Shaping a nanobody against a TfoX/Sxy family protein

The starting design is a nanobody of 118 residues, modelled against a mostly helical patch on a TfoX/Sxy family protein from Bacteroidota. Structures and effects on binding here are all computed predictions, never measurements.

Target sequence: MSEVHFQNIGRALSDEFDTTAGQMFGKPCFKTPGNKAFAAFFKGEMVFKLGKVEVDQLKDKYAGSVNWDPSGKGRPMKDWIQVPEEFQEDWQDLARNAFAFVANA

Starting nanobody: QVQLQESGGGLVQPGGSLRLSCAASGSTFNIFAMGWYRQVPGKERELVATILVNGSTTFADSARGRFTISRGNAKNTVYLQMNNLKPEDTAVYYCWSFQPFSPRGSTWGQGTQVTVSS

This is the structural model for those sequences.
Amino acid sequence: MSEVHFQNIGRALSDEFDTTAGQMFGKPCFKTPGNKAFAAFFKGEMVFKLGKVEVDQLKDKYAGSVNWDPSGKGRPMKDWIQVPEEFQEDWQDLARNAFAFVANA
Amino acid sequence: QVQLQESGGGLVQPGGSLRLSCAASGSTFNIFAMGWYRQVPGKERELVATILVNGSTTFADSARGRFTISRGNAKNTVYLQMNNLKPEDTAVYYCWSFQPFSPRGSTWGQGTQVTVSS
């Protein structure tokens, strides 16, 4: 189940980086110790804040990935990527990348 | 590529101490985090401690208060000081490093055995 995988990633990140669980746009998310969201669970998939340059490159790598549009009303965020469940084996490292991006920003 | 080499494992009595070392070599300038996992046969690897490039440290509940993690300066070496060891700490300890901006930025050492026994 992708939701269980998301939760396991959150537990691992809490142990690794002292992250906390929270909500963003009403969706479950992970936050840095500085209370900045960097990853979330959306419609059975994970979304990651990696910045526009990295997100644009990753869309070529992950077929079916899109900029995250949390409202569904055609307002995707340029610095967040939504990564399909078929690539969930990469989600944990993507979450670590997102943590590093947001923590260093 | 990063290569990790652990050392310092061994046999120790309950209540004793050990210091594990992990030396990173290769393309190390982008390492964001280093740390230690451990694994008991038949169980999943579990996080023990992490140190970030900025010096911040994090510990799993089982290690908090008994273990410390530190980094040697220019050597990209990480140390895990384990005090007041218990039989439950018996495991293979793996060094771990993470470099961001790669789909699989994790690197693992070969592991070093720690055995806590009377």

Numbering is sequential along each chain, with no antibody scheme. The nanobody's CDR1 lays Phe32 against target Phe17, Phe99 and Ala100. CDR2 and nearby framework meet the stretch from target Asp15 to Asp18, while CDR3 runs along the helix bearing target Asp93, Arg96 and Asn97. Each step mutates the working design, the best nanobody so far, and is compared with it.

What comes of changing threonine 58 to asparagine and serine 106 to aspartate? Thr58 rests on target Glu16 and Asp18, and Ser106 hydrogen-bonds to target Asp93 and Arg96. Predicted binding is stronger, and this becomes the working design. Asn58 hydrogen-bonds to the backbone of target Ser14 and Asp15, while Asp106 forms a salt bridge with target Arg96. Either could outweigh the framework contacts lost at target Glu16.

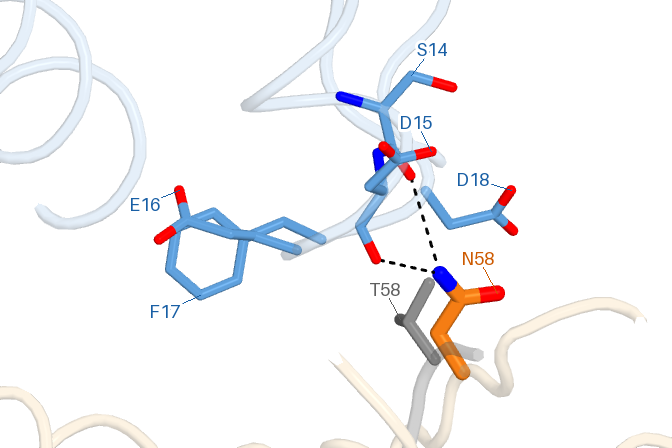
Threonine 58 to asparagine beside target Ser14 to Asp18, with the old side chain gray, the new one orange and target residues blue. Only one of the repeated predictions is pictured each time, with dashes for its possible hydrogen bonds; the description keeps to bonds found in a majority of the models.

How do alanine 33 to isoleucine and leucine 52 to isoleucine fare? Ala33 grazes target Phe17, and Leu52 lies against target Phe17 and Phe99. Predicted binding is much weaker. Ile33 presses on Phe17, but Ile52 loses steady contact and the binder's Thr50 releases target Glu16. Extra bulk at 33 may displace CDR2.

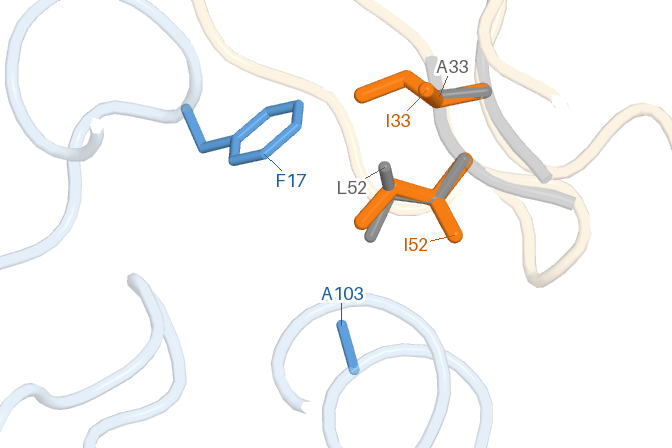
Leucine 52 and alanine 33 to isoleucine near target Phe17 and Ala103, with the old binder laid onto the new pose.

What about phenylalanine 32 to asparagine with valine 53 to asparagine? Phe32 now covers target Phe99, Ala100 and Asn104, which Val53 only brushes. The pair greatly weakens predicted binding. Asn32 hydrogen-bonds to Asn104 but leaves Phe99, while Asn53 remains marginal. A small amide probably covers this largely nonpolar surface poorly.

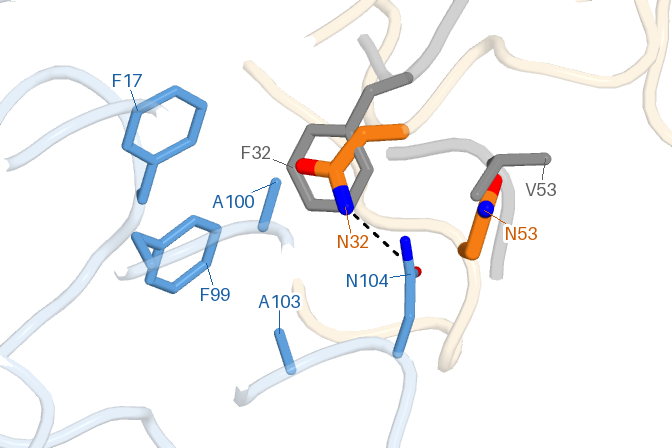
Phenylalanine 32 and valine 53 to asparagine near target Phe99, Ala100 and Asn104.

What follows from asparagine 58 to alanine and aspartate 106 to asparagine? The old residues bond to the target's Ser14 and Asp15 backbone and to its Arg96, respectively. Predicted binding is about unchanged, so the working design stays. Ala58 touches target Phe17 and Asp18, Asn106 hydrogen-bonds to target Asp93 and Arg96, and the framework regains target Glu16. These gains may offset the lost bonds.

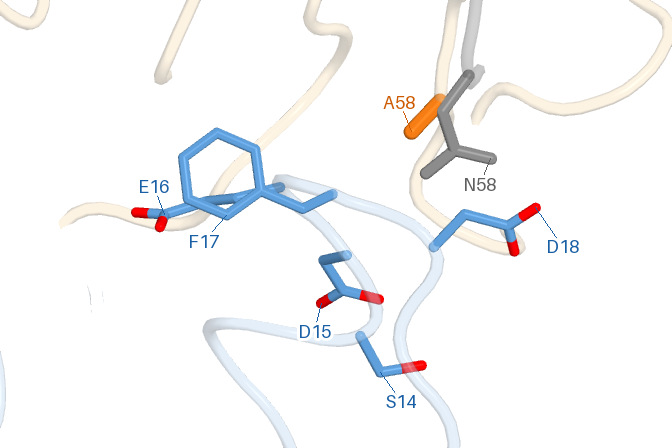
Asparagine 58 to alanine beside target Ser14 to Asp18.

Where do phenylalanine 32 to histidine, asparagine 58 to tyrosine and phenylalanine 98 to tyrosine lead? Phe32 covers target Phe99 and Ala100, Asn58 holds the target backbone, and Phe98 lies against target Phe17 and Arg96. Predicted binding falls steeply. The nanobody has no reliable placement, so contacts cannot identify the cause.

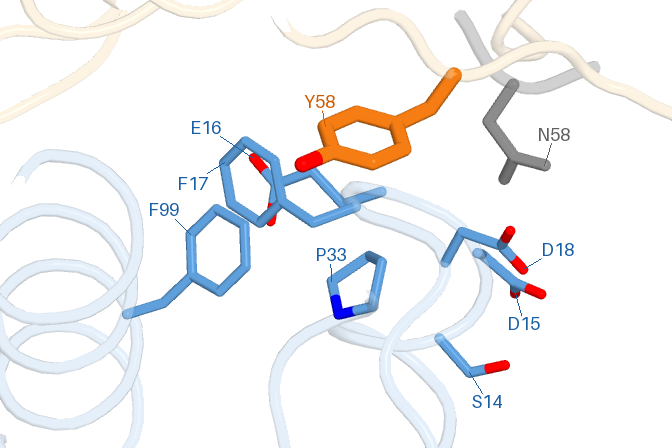
Asparagine 58 to tyrosine near target Asp15, Phe17 and Asp18.

What happens with serine 56 to tyrosine and glutamine 99 to arginine? Neither old residue touches the target steadily. The variant has stronger predicted binding and becomes the working design. Tyr56 hydrogen-bonds to target Asp18 and rests against it and target Pro33, while Arg99 makes no lasting contact. The ring's longer reach is the likelier cause, though it is not tested alone.

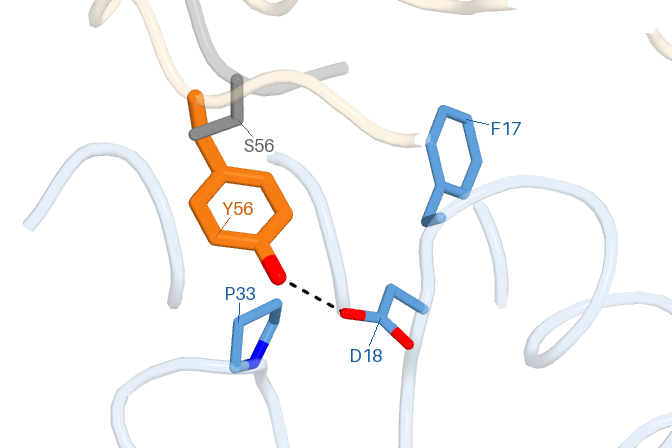
Serine 56 to tyrosine near target Phe17, Asp18 and Pro33.

How does the interface take tyrosine 56 to lysine, asparagine 58 to aspartate and phenylalanine 98 to isoleucine? Tyr56 and Asn58 both meet target Asp18, and Phe98 meets target Phe17 and Arg96. Binding is predicted to be far weaker, with no dependable pose. Losing both rings could hurt, as could adding an acid beside target Asp15 and Asp18.

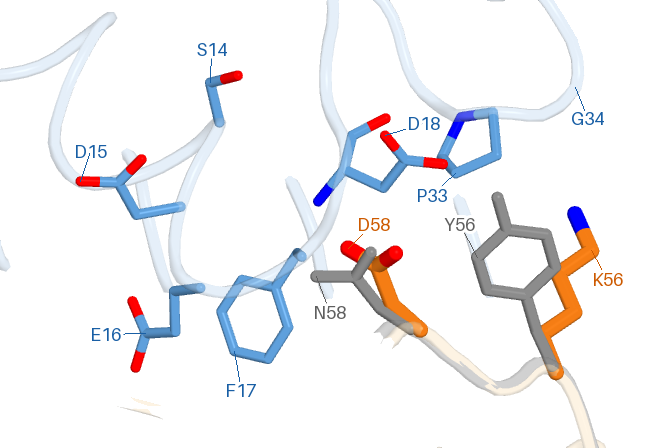
Tyrosine 56 to lysine and asparagine 58 to aspartate, laid onto the earlier pose near target Asp15, Asp18 and Pro33.

What do phenylalanine 98 to tryptophan and aspartate 106 to glutamine do? Both old residues engage target Arg96, and Asp106 also sits near the like-charged target Glu16. Predicted binding is weaker. Trp98 extends to target Asn97 and Ala100, and Gln106 replaces the salt bridge with a hydrogen bond. The binder's Phe32 loses target Ala103 and Asn104, suggesting that the larger ring shifts its neighbours.

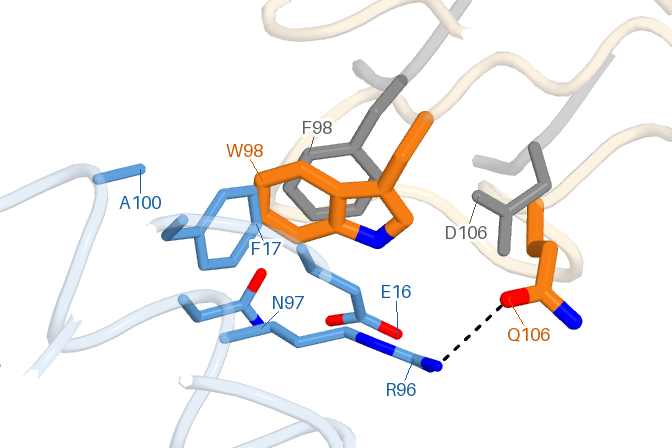
Phenylalanine 98 to tryptophan and aspartate 106 to glutamine near target Phe17, Arg96 and Asn97.

What of asparagine 58 to glutamate with phenylalanine 101 to arginine? Asn58 bonds to the backbone of target Asp15, while the binder's Phe101 lies against target Leu50, Glu54 and Asn97. Much weaker binding is predicted, and the pose is uncertain. Glu58 may be repelled by the acidic stretch, and arginine may suit Leu50 poorly despite the nearby Glu54.

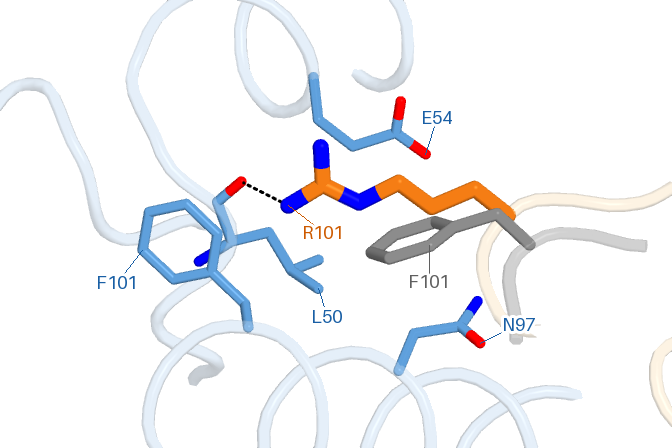
Phenylalanine 101 to arginine near target Leu50, Glu54, Asn97 and Phe101.

How do phenylalanine 32 to tyrosine and phenylalanine 101 to glycine work out? The first ring spans target Phe99, Ala100, Ala103 and Asn104, and the second reaches target Leu50. Predicted binding weakens sharply, leaving no trustworthy placement. Glycine removes a side chain and loosens the loop, which could suffice whatever the hydroxyl at 32 does.

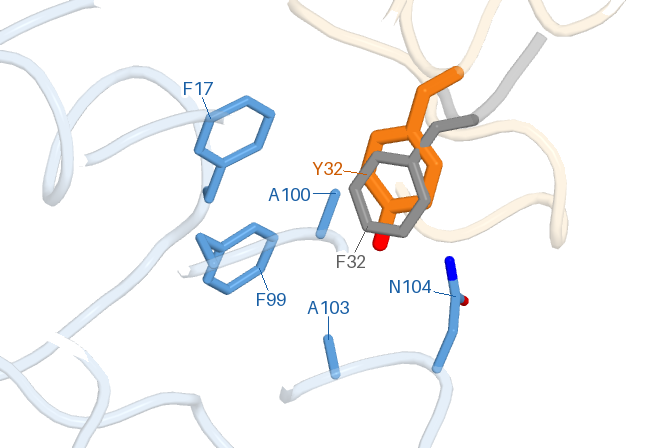
Phenylalanine 32 to tyrosine near target Phe99, Ala100, Ala103 and Asn104.

What results from phenylalanine 32 to threonine, phenylalanine 98 to aspartate and phenylalanine 101 to leucine? These rings touch target Phe99, Phe17 and Leu50, respectively. The variant is far weaker in predicted binding and finds no convincing pose. Giving up so much nonpolar surface is a plausible cause.

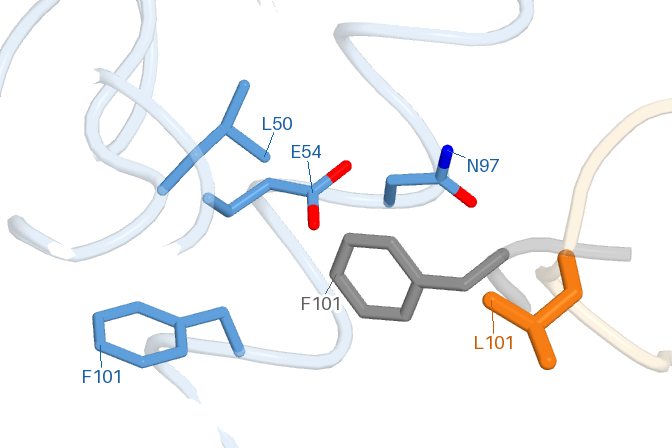
Phenylalanine 101 to leucine, laid onto the earlier pose near target Leu50, Glu54 and Asn97.

What is the effect of threonine 50 to proline and phenylalanine 101 to tyrosine? Thr50 hydrogen-bonds to the backbone of target Glu16, and the binder's Phe101 sits against target Leu50, Glu54 and Asn97. Predicted binding becomes much weaker. Pro50 lacks a hydroxyl and hardly meets Glu16, and the binder's Asn58 loses its backbone bond too. Tyr101 adds a bond to Asn97 but leaves Leu50, so both mutations may contribute.

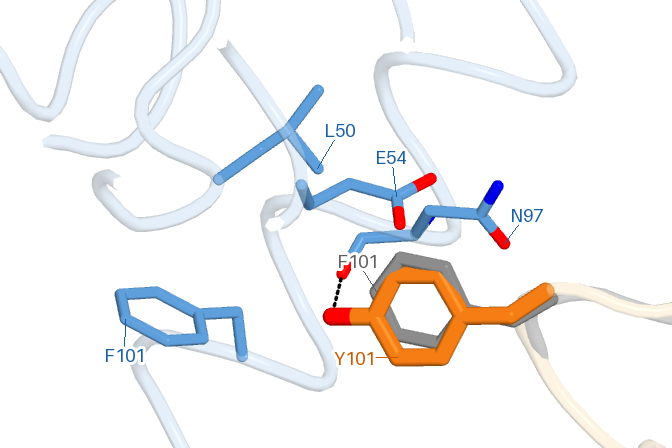
Phenylalanine 101 to tyrosine near target Leu50, Glu54 and Asn97.

What about tyrosine 56 to arginine and aspartate 106 to phenylalanine? Tyr56 engages target Asp18 and Pro33, and Asp106 pairs with target Arg96. A large loss of binding is predicted. Arg56 keeps only Pro33, forming no salt bridge with Asp18, and Phe106 merely leans on Arg96. Losing polar bonds at both sites probably matters.

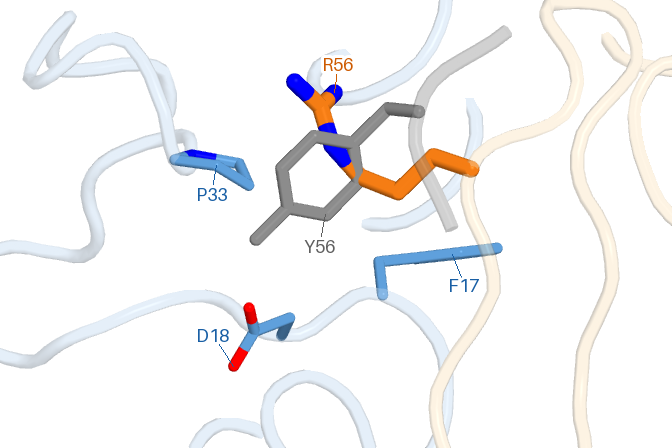
Tyrosine 56 to arginine near target Phe17, Asp18 and Pro33.

How do leucine 52 to phenylalanine, asparagine 54 to histidine and tyrosine 56 to threonine perform? Leu52 touches target Phe17 and Phe99, Asn54 skims target Ala103, and Tyr56 reaches target Asp18 and Pro33. Predicted binding is far weaker. Phe52 keeps only Phe17, His54 stays peripheral, and Thr56 loses steady contact, probably because it is too short.

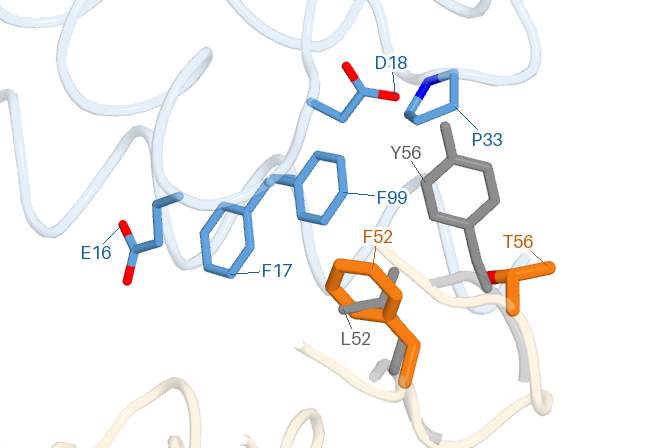
Leucine 52 to phenylalanine and tyrosine 56 to threonine near target Phe17, Asp18 and Pro33.

What comes of asparagine 30 to serine, leucine 52 to isoleucine and glycine 105 to leucine? Only Leu52 has steady contacts, with target Phe17 and Phe99. Predicted binding strengthens, making this the working design. Ser30 makes no lasting contact, Ile52 keeps Phe17, and Leu105 settles against target Asp93, a plausible source of the gain. The binder's Phe101 also reaches the target's own Phe101. Ile52 is tolerated here, which casts suspicion on Ile33 in the second step.

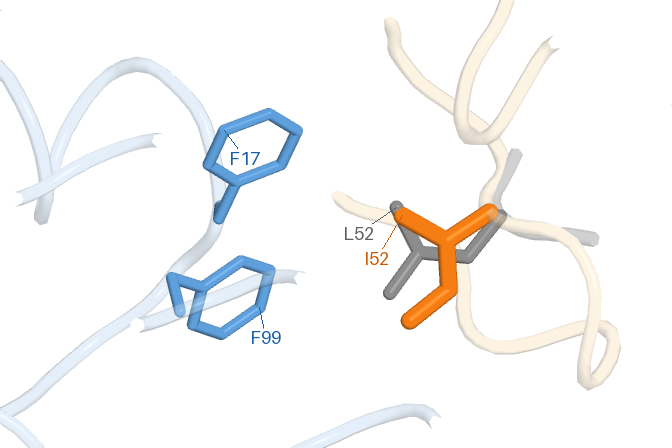
Leucine 52 to isoleucine near target Phe17 and Phe99.

Where do asparagine 54 to isoleucine, asparagine 58 to tryptophan and phenylalanine 98 to tyrosine lead? Asn54 skims target Ala103, Asn58 meets target Asp15, Phe17 and Asp18, and Phe98 touches target Phe17 and Arg96. The three greatly weaken predicted binding. Ile54 stays marginal, Trp58 loses only Phe17, and Tyr98 adds hydrogen bonds to target Arg96 and Asn97. The contacts do not explain so large a drop.

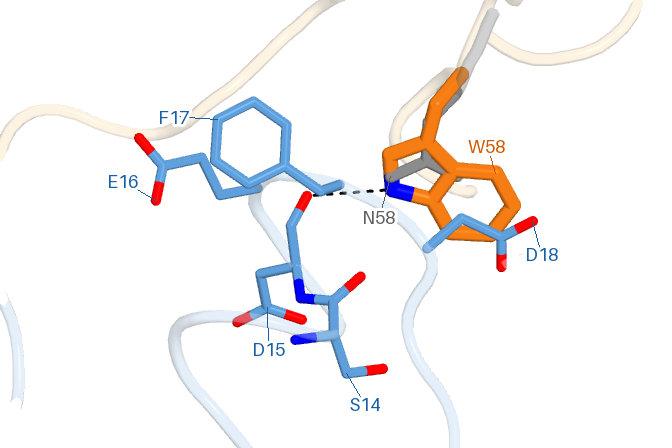
Asparagine 58 to tryptophan beside target Ser14 to Asp18.

What happens with phenylalanine 32 to serine, phenylalanine 98 to methionine and phenylalanine 101 to leucine? The rings lie on target Phe99, Phe17 and Leu50, among others. Predicted binding is much weaker. Met98 preserves the contacts at its position, but Ser32 and Leu101 only graze the target, suggesting that they are too small.

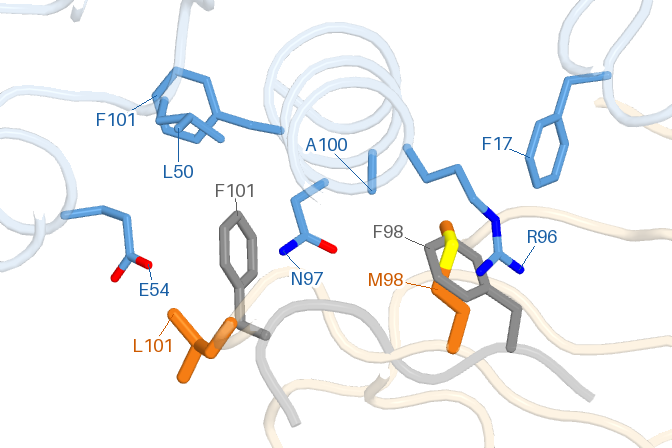
Phenylalanine 101 to leucine and phenylalanine 98 to methionine near target Phe17, Leu50, Arg96 and Asn97.

What follows from threonine 50 to aspartate and phenylalanine 98 to tryptophan? Thr50 bonds to the backbone of target Glu16, and Phe98 rests on target Phe17 and Arg96. Predicted binding drops steeply, and no pose is reliable. Variants carrying Trp98 can still dock, as the eighth step shows, so an acid facing Glu16 is a likely contributor.

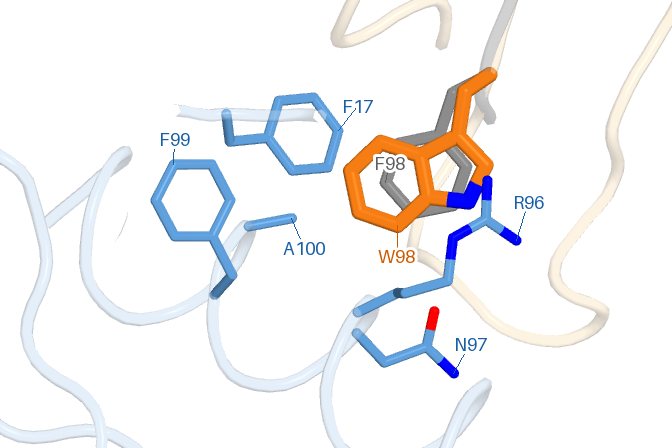
Phenylalanine 98 to tryptophan, laid onto the earlier pose near target Phe17, Arg96 and Ala100.

What do phenylalanine 98 to tryptophan and phenylalanine 101 to leucine do together? The first ring touches target Phe17 and Arg96, and the second touches target Leu50, Glu54, Asn97 and Phe101. Far weaker binding is predicted. Trp98 adds target Ala100, but Leu101 retains only Asn97. Extra bulk at 98 apparently cannot make up for lost coverage at 101.

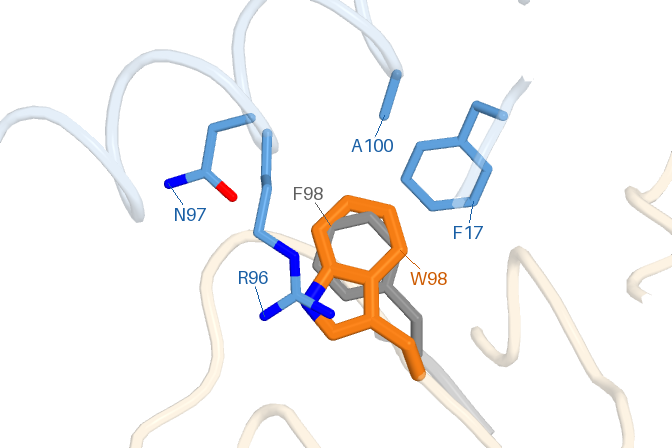
Phenylalanine 98 to tryptophan near target Phe17, Arg96, Asn97 and Ala100.

The best design is the one from the fifteenth step, carrying Ser30, Ile52, Tyr56, Asn58, Arg99, Leu105 and Asp106. Its predicted binding is far stronger than the start's, and its interface is modelled with confidence.

Final nanobody: QVQLQESGGGLVQPGGSLRLSCAASGSTFSIFAMGWYRQVPGKERELVATIIVNGYTNFADSARGRFTISRGNAKNTVYLQMNNLKPEDTAVYYCWSFRPFSPRLDTWGQGTQVTVSS

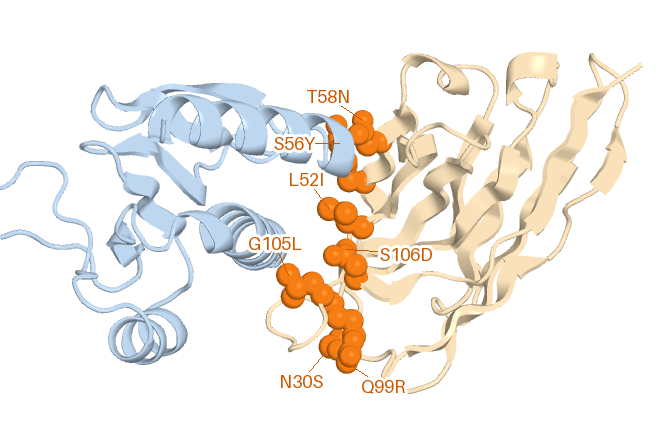
The final complex, with the target pale blue, the binder pale orange and side chains that differ from the start as orange spheres.

The predictions favor phenylalanine at binder positions 32, 98 and 101, covering the target's Phe99 and Ala100, its Phe17 and Arg96, and its Leu50 and Asn97, respectively. Every variant replacing one has weaker predicted binding, although each carries other mutations too. Around target Phe17, they favor a small residue at 33 and leucine or isoleucine at 52, alongside the binder's unchanged Trp96.

Along the acidic stretch from target Asp15 to Asp18, the predictions favor neutral hydrogen-bonding side chains: Thr50, a far-reaching Tyr56 and a compact Asn58, where alanine also appears tolerable. Leu105 suits the surface at target Asp93, and aspartate or perhaps asparagine at 106 suits target Arg96. They disfavor acids at 50 or 58, proline at 50, large rings at 58, and short or positively charged replacements for Tyr56.